Q: A phenylalanine, the only aromatic residue at the site, sits among leucines and charged side chains. What protein is this?

A: The small subunit of exodeoxyribonuclease 7 from Gammaproteobacteria, here paired with a 90-residue minibinder. All structures and outcomes are computed predictions, with no assay behind them.

Q: These are the starting sequences.

Target: MAKAKKLDLESSLQSLEELVDRMENGDLSLEESLKEFELGIKLIQSCQKSLTDAEQKVETLLNSSALAKPVDFD

Binder: SNLNEKLDRKEAIEFLNFLIDMIKEQKAEVEESGEYPPEVAEHLQNIIDILEEFLEKVKKEDVTVKELLETLRKVKAEARKIRKILRAMQ

A model of the two together, with the target as the first chain:
């Protein structure tokens, strides 16, 4: 999780830099460039949230198990 | 391509709010983790300040593509400082 959050930050900042570079090149519709950036960031955030939610659901299932099994199964 | 073209105010506000919210979320995660040098959160806050100042301008008057690009260049500079720190942590 911590590593995935660090990668998400790096990816978000890289996407922002790329947006600015594309807009500075002058060939792009401003509206389409902003839409592409927004969609890219939303995808990154959605993937991060899905991973976090899956991890939390696994923890919840393990904690709610009445078996209380040791973490070491061999 | 026309730098003097005026931005659609509603679309600009929506874009800036999306970007501000994204950076605020990243800053909160950085602060909660405790795994980053304090400079990372400081640069993220600088980005927020730059964007919020521009957002207030957009709400009050017409702004141009040129003004958006100038603002985003300042944001890019802060983003580069953060990425340099992150690479040094590897």
């Amino acid at each position: 999780m911590a590593k995935a959050k660090k990668l998400d930050l790096e990816s978000s900042l890289q996407s922002l830099e790329e947006l600015v570079d594309r807009m500075e090149n002058g060939d792009l519709s401003l509206e389409e460039s902003l839409k592409e950036f927004e969609l890219g960031i939303k995808l990154i955030q959605s993937c991060q949230k899905s991973l976090t939610d899956a991890e939390q659901k696994v923890e919840t299932l393990l904690n709610s198990s009445a078996l209380a099994k040791p973490v070491d199964f061999d | 391509s026309n730098l003097n073209e005026k931005l659609d105010r509603k679309e600009a506000i929506e874009f800036l709010n999306f970007l501000i919210d994204m950076i605020k979320e990243q800053k909160a995660e950085v602060e909660e983790s405790g795994e980053y040098p304090p400079e990372v959160a400081e640069h993220l806050q600088n980005i927020i300040d730059i964007l919020e100042e521009f957002l207030e301008k957009v709400k009050k008057e017409d702004v141009t593509v040129k003004e958006l690009l100038e603002t985003l260049r300042k944001v890019k500079a802060e983003a580069r400082k953060i990425r340099k720190i992150l690479r040094a942590m590897q």

Each step alters the binder and is compared with the current lead. What comes of phenylalanine in place of Ile23, in helix 1?

A: Ile23 has no steady target contact. The modelled interface improves, and this becomes the current lead. The ring reaches target Leu13 and Leu16, probably covering hydrophobic surface that isoleucine leaves open.

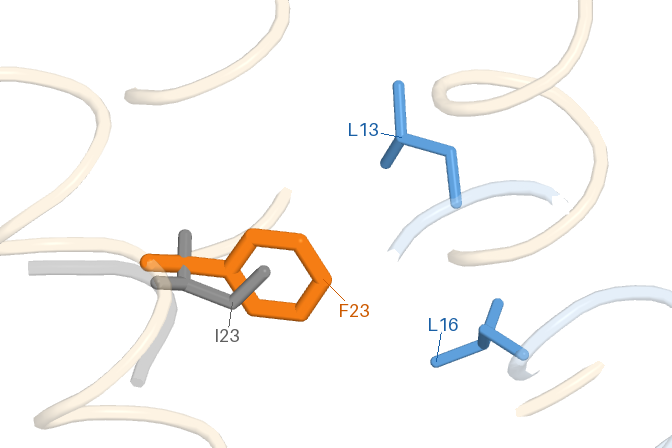
Phenylalanine in place of Ile23 by target Leu13 and Leu16, with the old side chain gray, the new orange and target residues blue. Here and below, any dashes link polar atoms that lie close in one sampled model; the text counts only contacts that most of the models share.

Q: Arginine in place of Gln26, also in helix 1?

A: Gln26 touches target Leu9 and hydrogen-bonds to Ser12. Predicted binding holds level, so glutamine stays. Arginine trades the hydrogen bond for a salt bridge with target Asp8, apparently an even exchange.

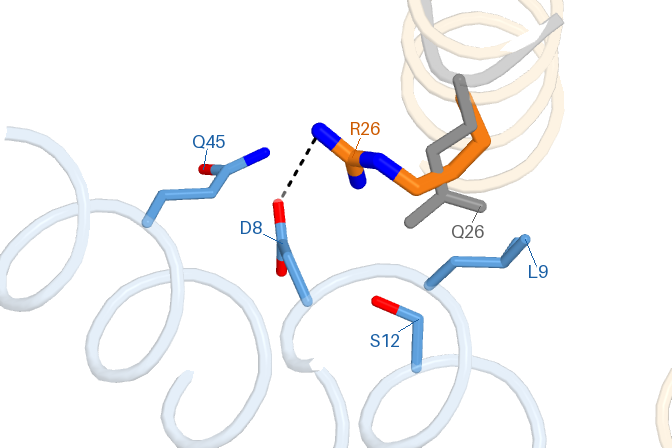
Arginine in place of Gln26, near target Asp8, Leu9 and Ser12.

Q: Serine in place of Phe15, with phenylalanine in place of Leu72?

A: Phe15, in helix 1, lies against target Leu34, Phe37 and Glu38; Leu72, in helix 3, meets target Met23. The modelled interface deteriorates sharply. No reliable pose emerges, and the two changes cannot be judged separately.

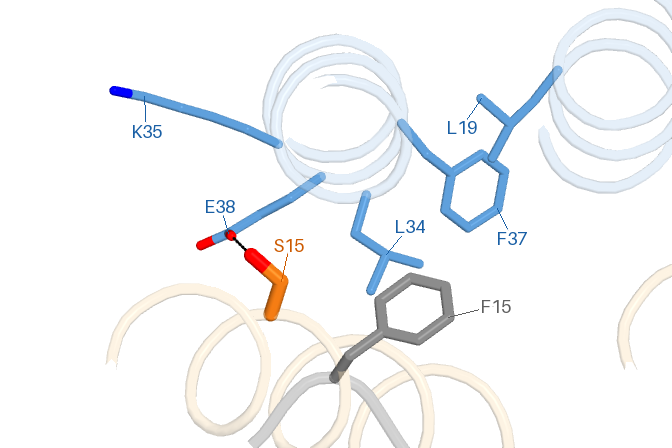
Serine in place of Phe15, near target Leu34, Phe37 and Glu38.

Q: Leucine in place of Phe15, alone?

A: This replaces the ring against those same three target residues, and a weaker binder is expected. Leucine retains only target Leu34, suggesting that the patch needs size as well as hydrophobicity.

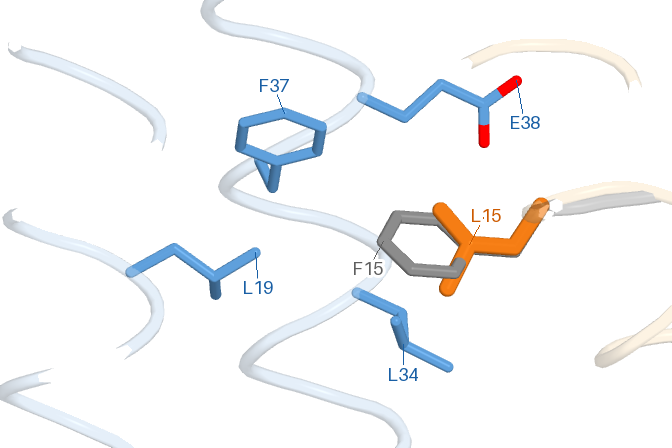
Leucine in place of Phe15, near target Leu34, Phe37 and Glu38.

Q: Alanine in place of Phe15?

A: A methyl group takes over from that ring. This is predicted to weaken binding greatly, leaving the pose uncertain. The ring is probably an anchor.

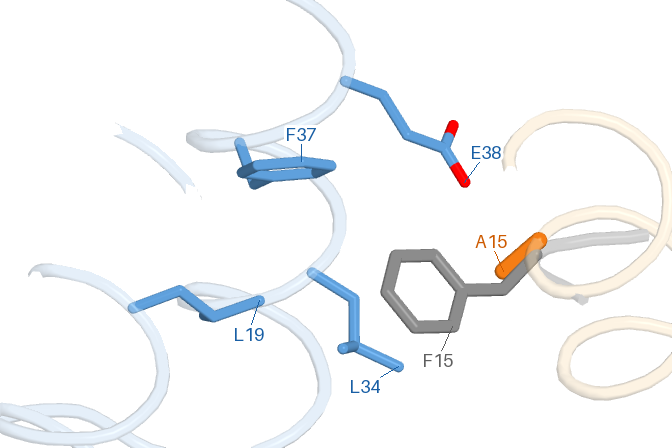
Alanine in place of Phe15, overlaid on the lead's pose by target Leu34 and Phe37.

Q: Leucine in place of Gln26, with glycine in place of Val65?

A: Gln26 contacts target Leu9 and Ser12; Val65, in helix 3, touches target Leu30. The pair is predicted to strengthen binding, and both enter the current lead. Leu26 nestles against target Leu7 and Leu9, binder Glu29 gains a hydrogen bond to the target backbone, and Gly65 only grazes the target. Hydrophobic cover for the target's loop may help, but neither change is isolated.

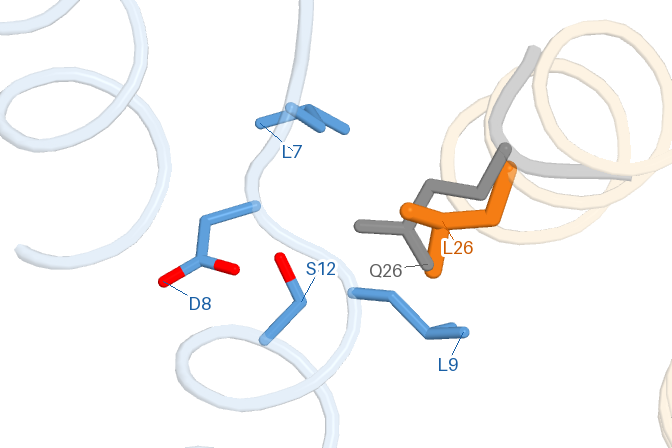
Leucine in place of Gln26, near target Leu7, Leu9 and Ser12.

Q: Isoleucine in place of Glu11, in helix 1?

A: Glu11 skims target Glu31. The modelled interface is essentially unchanged, and the lead stands. Isoleucine leans on target Glu31 and Lys35, charged neighbours that may offer it little.

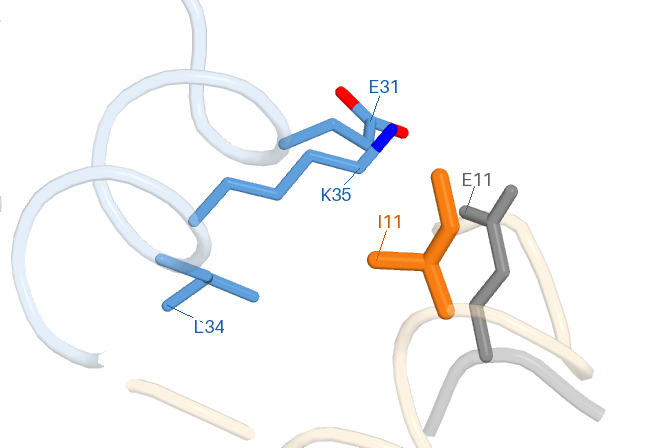
Isoleucine in place of Glu11, near target Glu31 and Lys35.

Q: Phenylalanine in place of Leu44, in helix 2?

A: Leu44 brushes target Leu9. Binding is predicted to stay similar, so leucine remains. The ring makes fuller contact, but the lead already covers that target leucine, perhaps leaving little to gain.

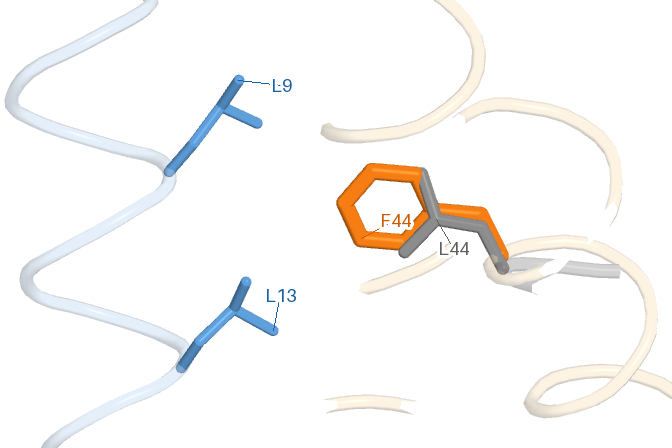
Phenylalanine in place of Leu44, near target Leu9 and Leu13.

Q: Methionine in place of Arg83, in helix 3?

A: Arg83 spans target Glu10, Leu13, Gln14 and Glu17, with salt bridges to both glutamates. A comparable binder is expected, and arginine is kept. Methionine still touches target Glu10 and Leu13, so the bridges may be dispensable, or offset by new contacts from helix 1.

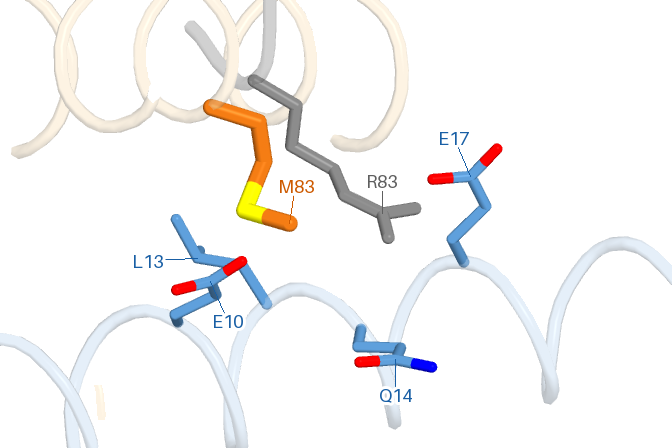
Methionine in place of Arg83, near target Glu10, Leu13, Gln14 and Glu17.

Q: Valine in place of both Leu69 and Arg73, in helix 3?

A: Leu69 rests on target Met23 and Glu24, and Arg73 forms a salt bridge with that glutamate. The modelled interface deteriorates. Val69 reaches only the methionine, and Val73 touches the glutamate without pairing charges, though binder Lys76 now does so. Either shortening could be responsible.

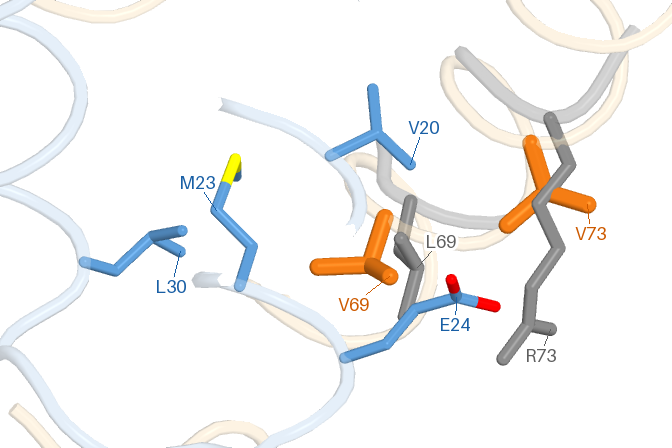
Valine in place of Leu69 and Arg73, near target Met23 and Glu24.

Q: Asparagine in place of Leu69?

A: Leucine's contacts are again target Met23 and Glu24. The change is predicted to weaken binding. Asparagine scarcely reaches either, suggesting that this spot needs leucine's nonpolar bulk.

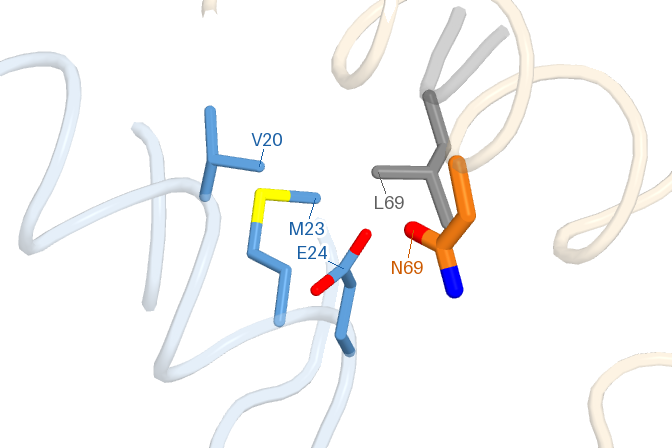
Asparagine in place of Leu69, near target Met23 and Glu24.

Q: Glutamate in place of Ile82, in helix 3?

A: Ile82 sits against target Leu13. The variant is expected to be a weaker binder. Glutamate keeps that contact, but burying charge beside leucine is probably costly, and binder Leu26 and Glu29 lose their hold on target Leu7.

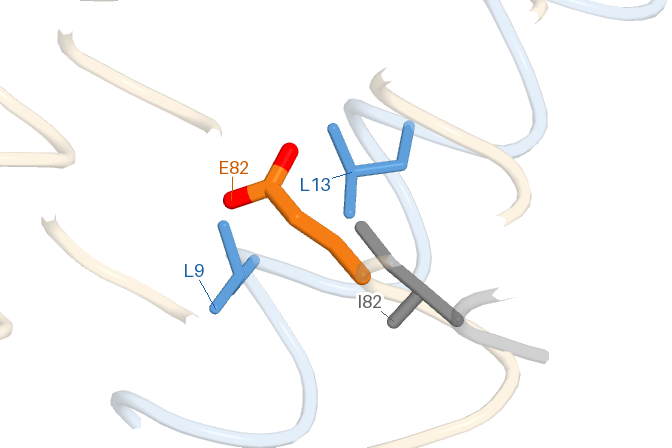
Glutamate in place of Ile82, near target Leu9 and Leu13.

Q: Methionine in place of Ser1, with glutamine in place of Lys76?

A: Ser1, at the binder's tip, hydrogen-bonds to target Leu30 and Glu31. Lys76, in helix 3, touches target Glu17 and Val20 and forms a salt bridge with Asp21. Together the changes are predicted to weaken binding. Both new side chains touch the target, but those hydrogen bonds and the bridge disappear; either loss might matter.

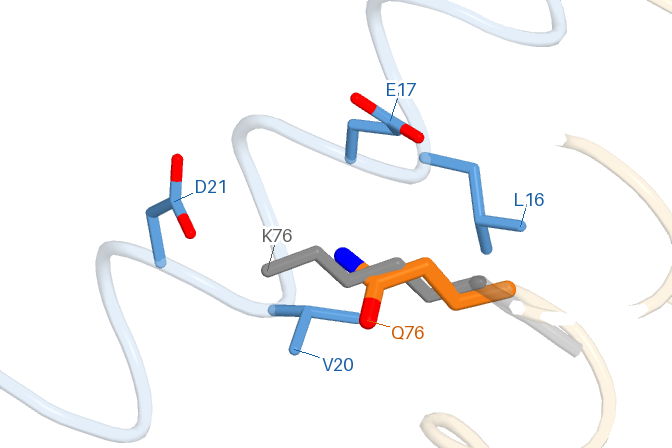
Glutamine in place of Lys76, near target Glu17, Val20 and Asp21.

Q: Alanine in place of Leu68, in helix 3?

A: Leu68 contacts target Met23 and Leu34. A much weaker binder is expected. Alanine merely grazes target Leu30, probably leaving a hollow in the hydrophobic interface.

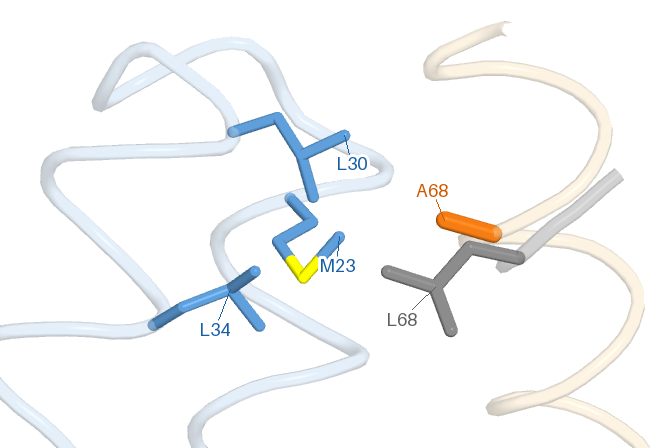
Alanine in place of Leu68, near target Met23, Leu30 and Leu34.

Q: Asparagine in place of Arg73, with phenylalanine in place of Ala79?

A: Arg73 pairs with target Glu24; Ala79, also in helix 3, touches target Leu13. The modelled interface deteriorates severely, with no dependable pose. Crowding by the ring, loss of the salt bridge, or both could explain it.

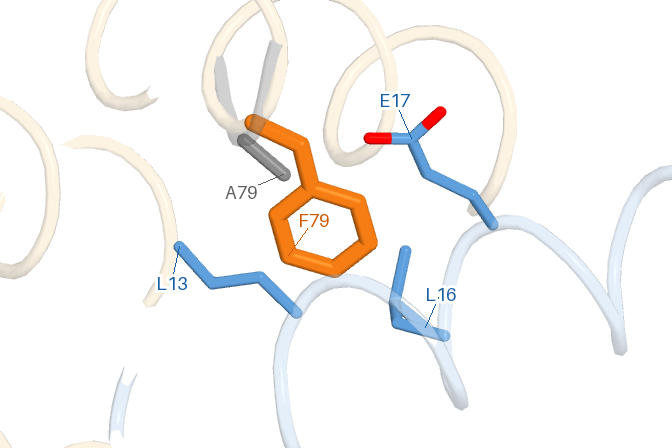
Phenylalanine in place of Ala79, overlaid on the lead's pose by target Leu13, Leu16 and Glu17.

Q: Asparagine in place of Glu25, in helix 1?

A: Glu25 lightly touches target Leu7 and Gln45. Predicted binding hardly moves, and the lead is retained. Asparagine finds no steady partner, consistent with a peripheral position.

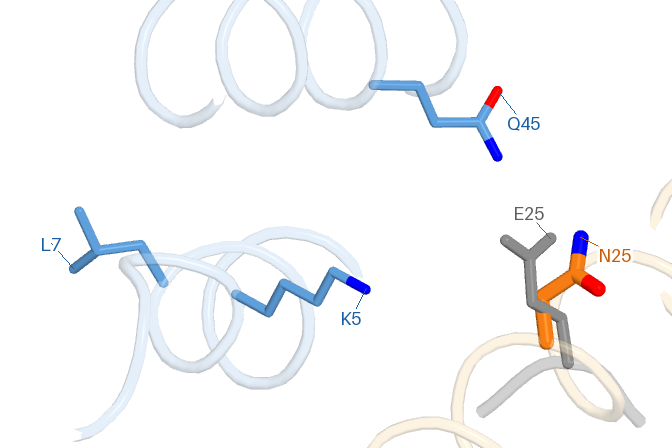
Asparagine in place of Glu25, near target Lys5, Leu7 and Gln45.

Q: Histidine in place of Leu86, in helix 3?

A: Leu86 lies against target Leu9. The variant is expected to be a stronger binder and becomes the current lead. Histidine only skims target Leu9 and Glu10, so the contacts do not explain the gain.

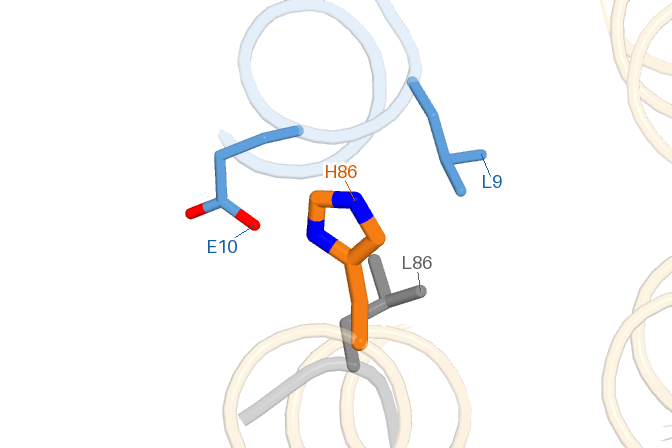
Histidine in place of Leu86, near target Leu9 and Glu10.

Q: Lysine in place of Arg9, in helix 1?

A: Arg9 makes no lasting target contact. The modelled interface is much the same, so arginine stays. Lysine keeps the charge and likewise has no steady partner.

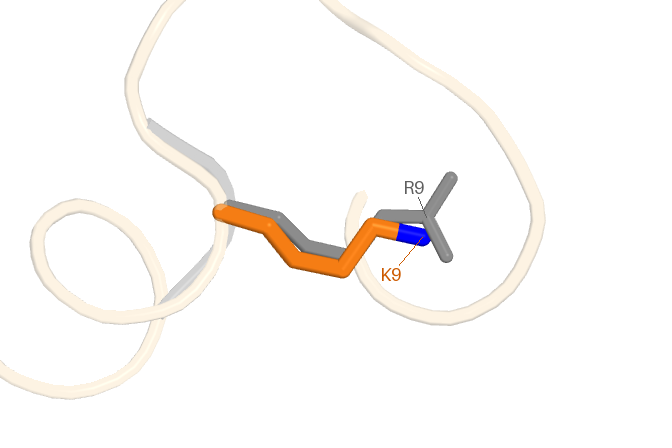
Lysine in place of Arg9, with no target residue close enough to draw.

Q: Which design is best overall?

A: The one carrying Phe23, Leu26, Gly65 and His86. It is expected to be a far stronger binder than the starting design, and its interface is modelled with confidence.

Final binder: SNLNEKLDRKEAIEFLNFLIDMFKELKAEVEESGEYPPEVAEHLQNIIDILEEFLEKVKKEDVTGKELLETLRKVKAEARKIRKIHRAMQ

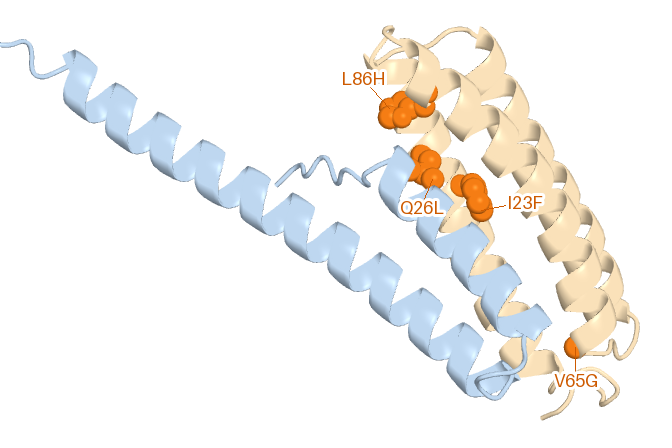
The final complex, target pale blue and binder pale orange, with side chains that differ from the start as orange spheres.

Q: What does this target want from a binder?

A: The predictions favor hydrophobic cover from helices 1 and 3. That means an aromatic ring at binder position 15 against target Leu34 and Phe37, another at 23 by target Leu13, leucines at 68 and 69 around target Met23, and a nonpolar residue at 82. Leu26 with Gly65 is favored as a pair, and histidine over leucine at 86.

Along the acidic edge, the predictions support keeping binder Arg73 and Lys76 opposite target Glu24 and Asp21, though neither is changed alone, and binder Arg83 appears replaceable by methionine. They argue against smaller side chains at 15, 68 and 69, negative charge at 82 and, more tentatively, bulk at 79.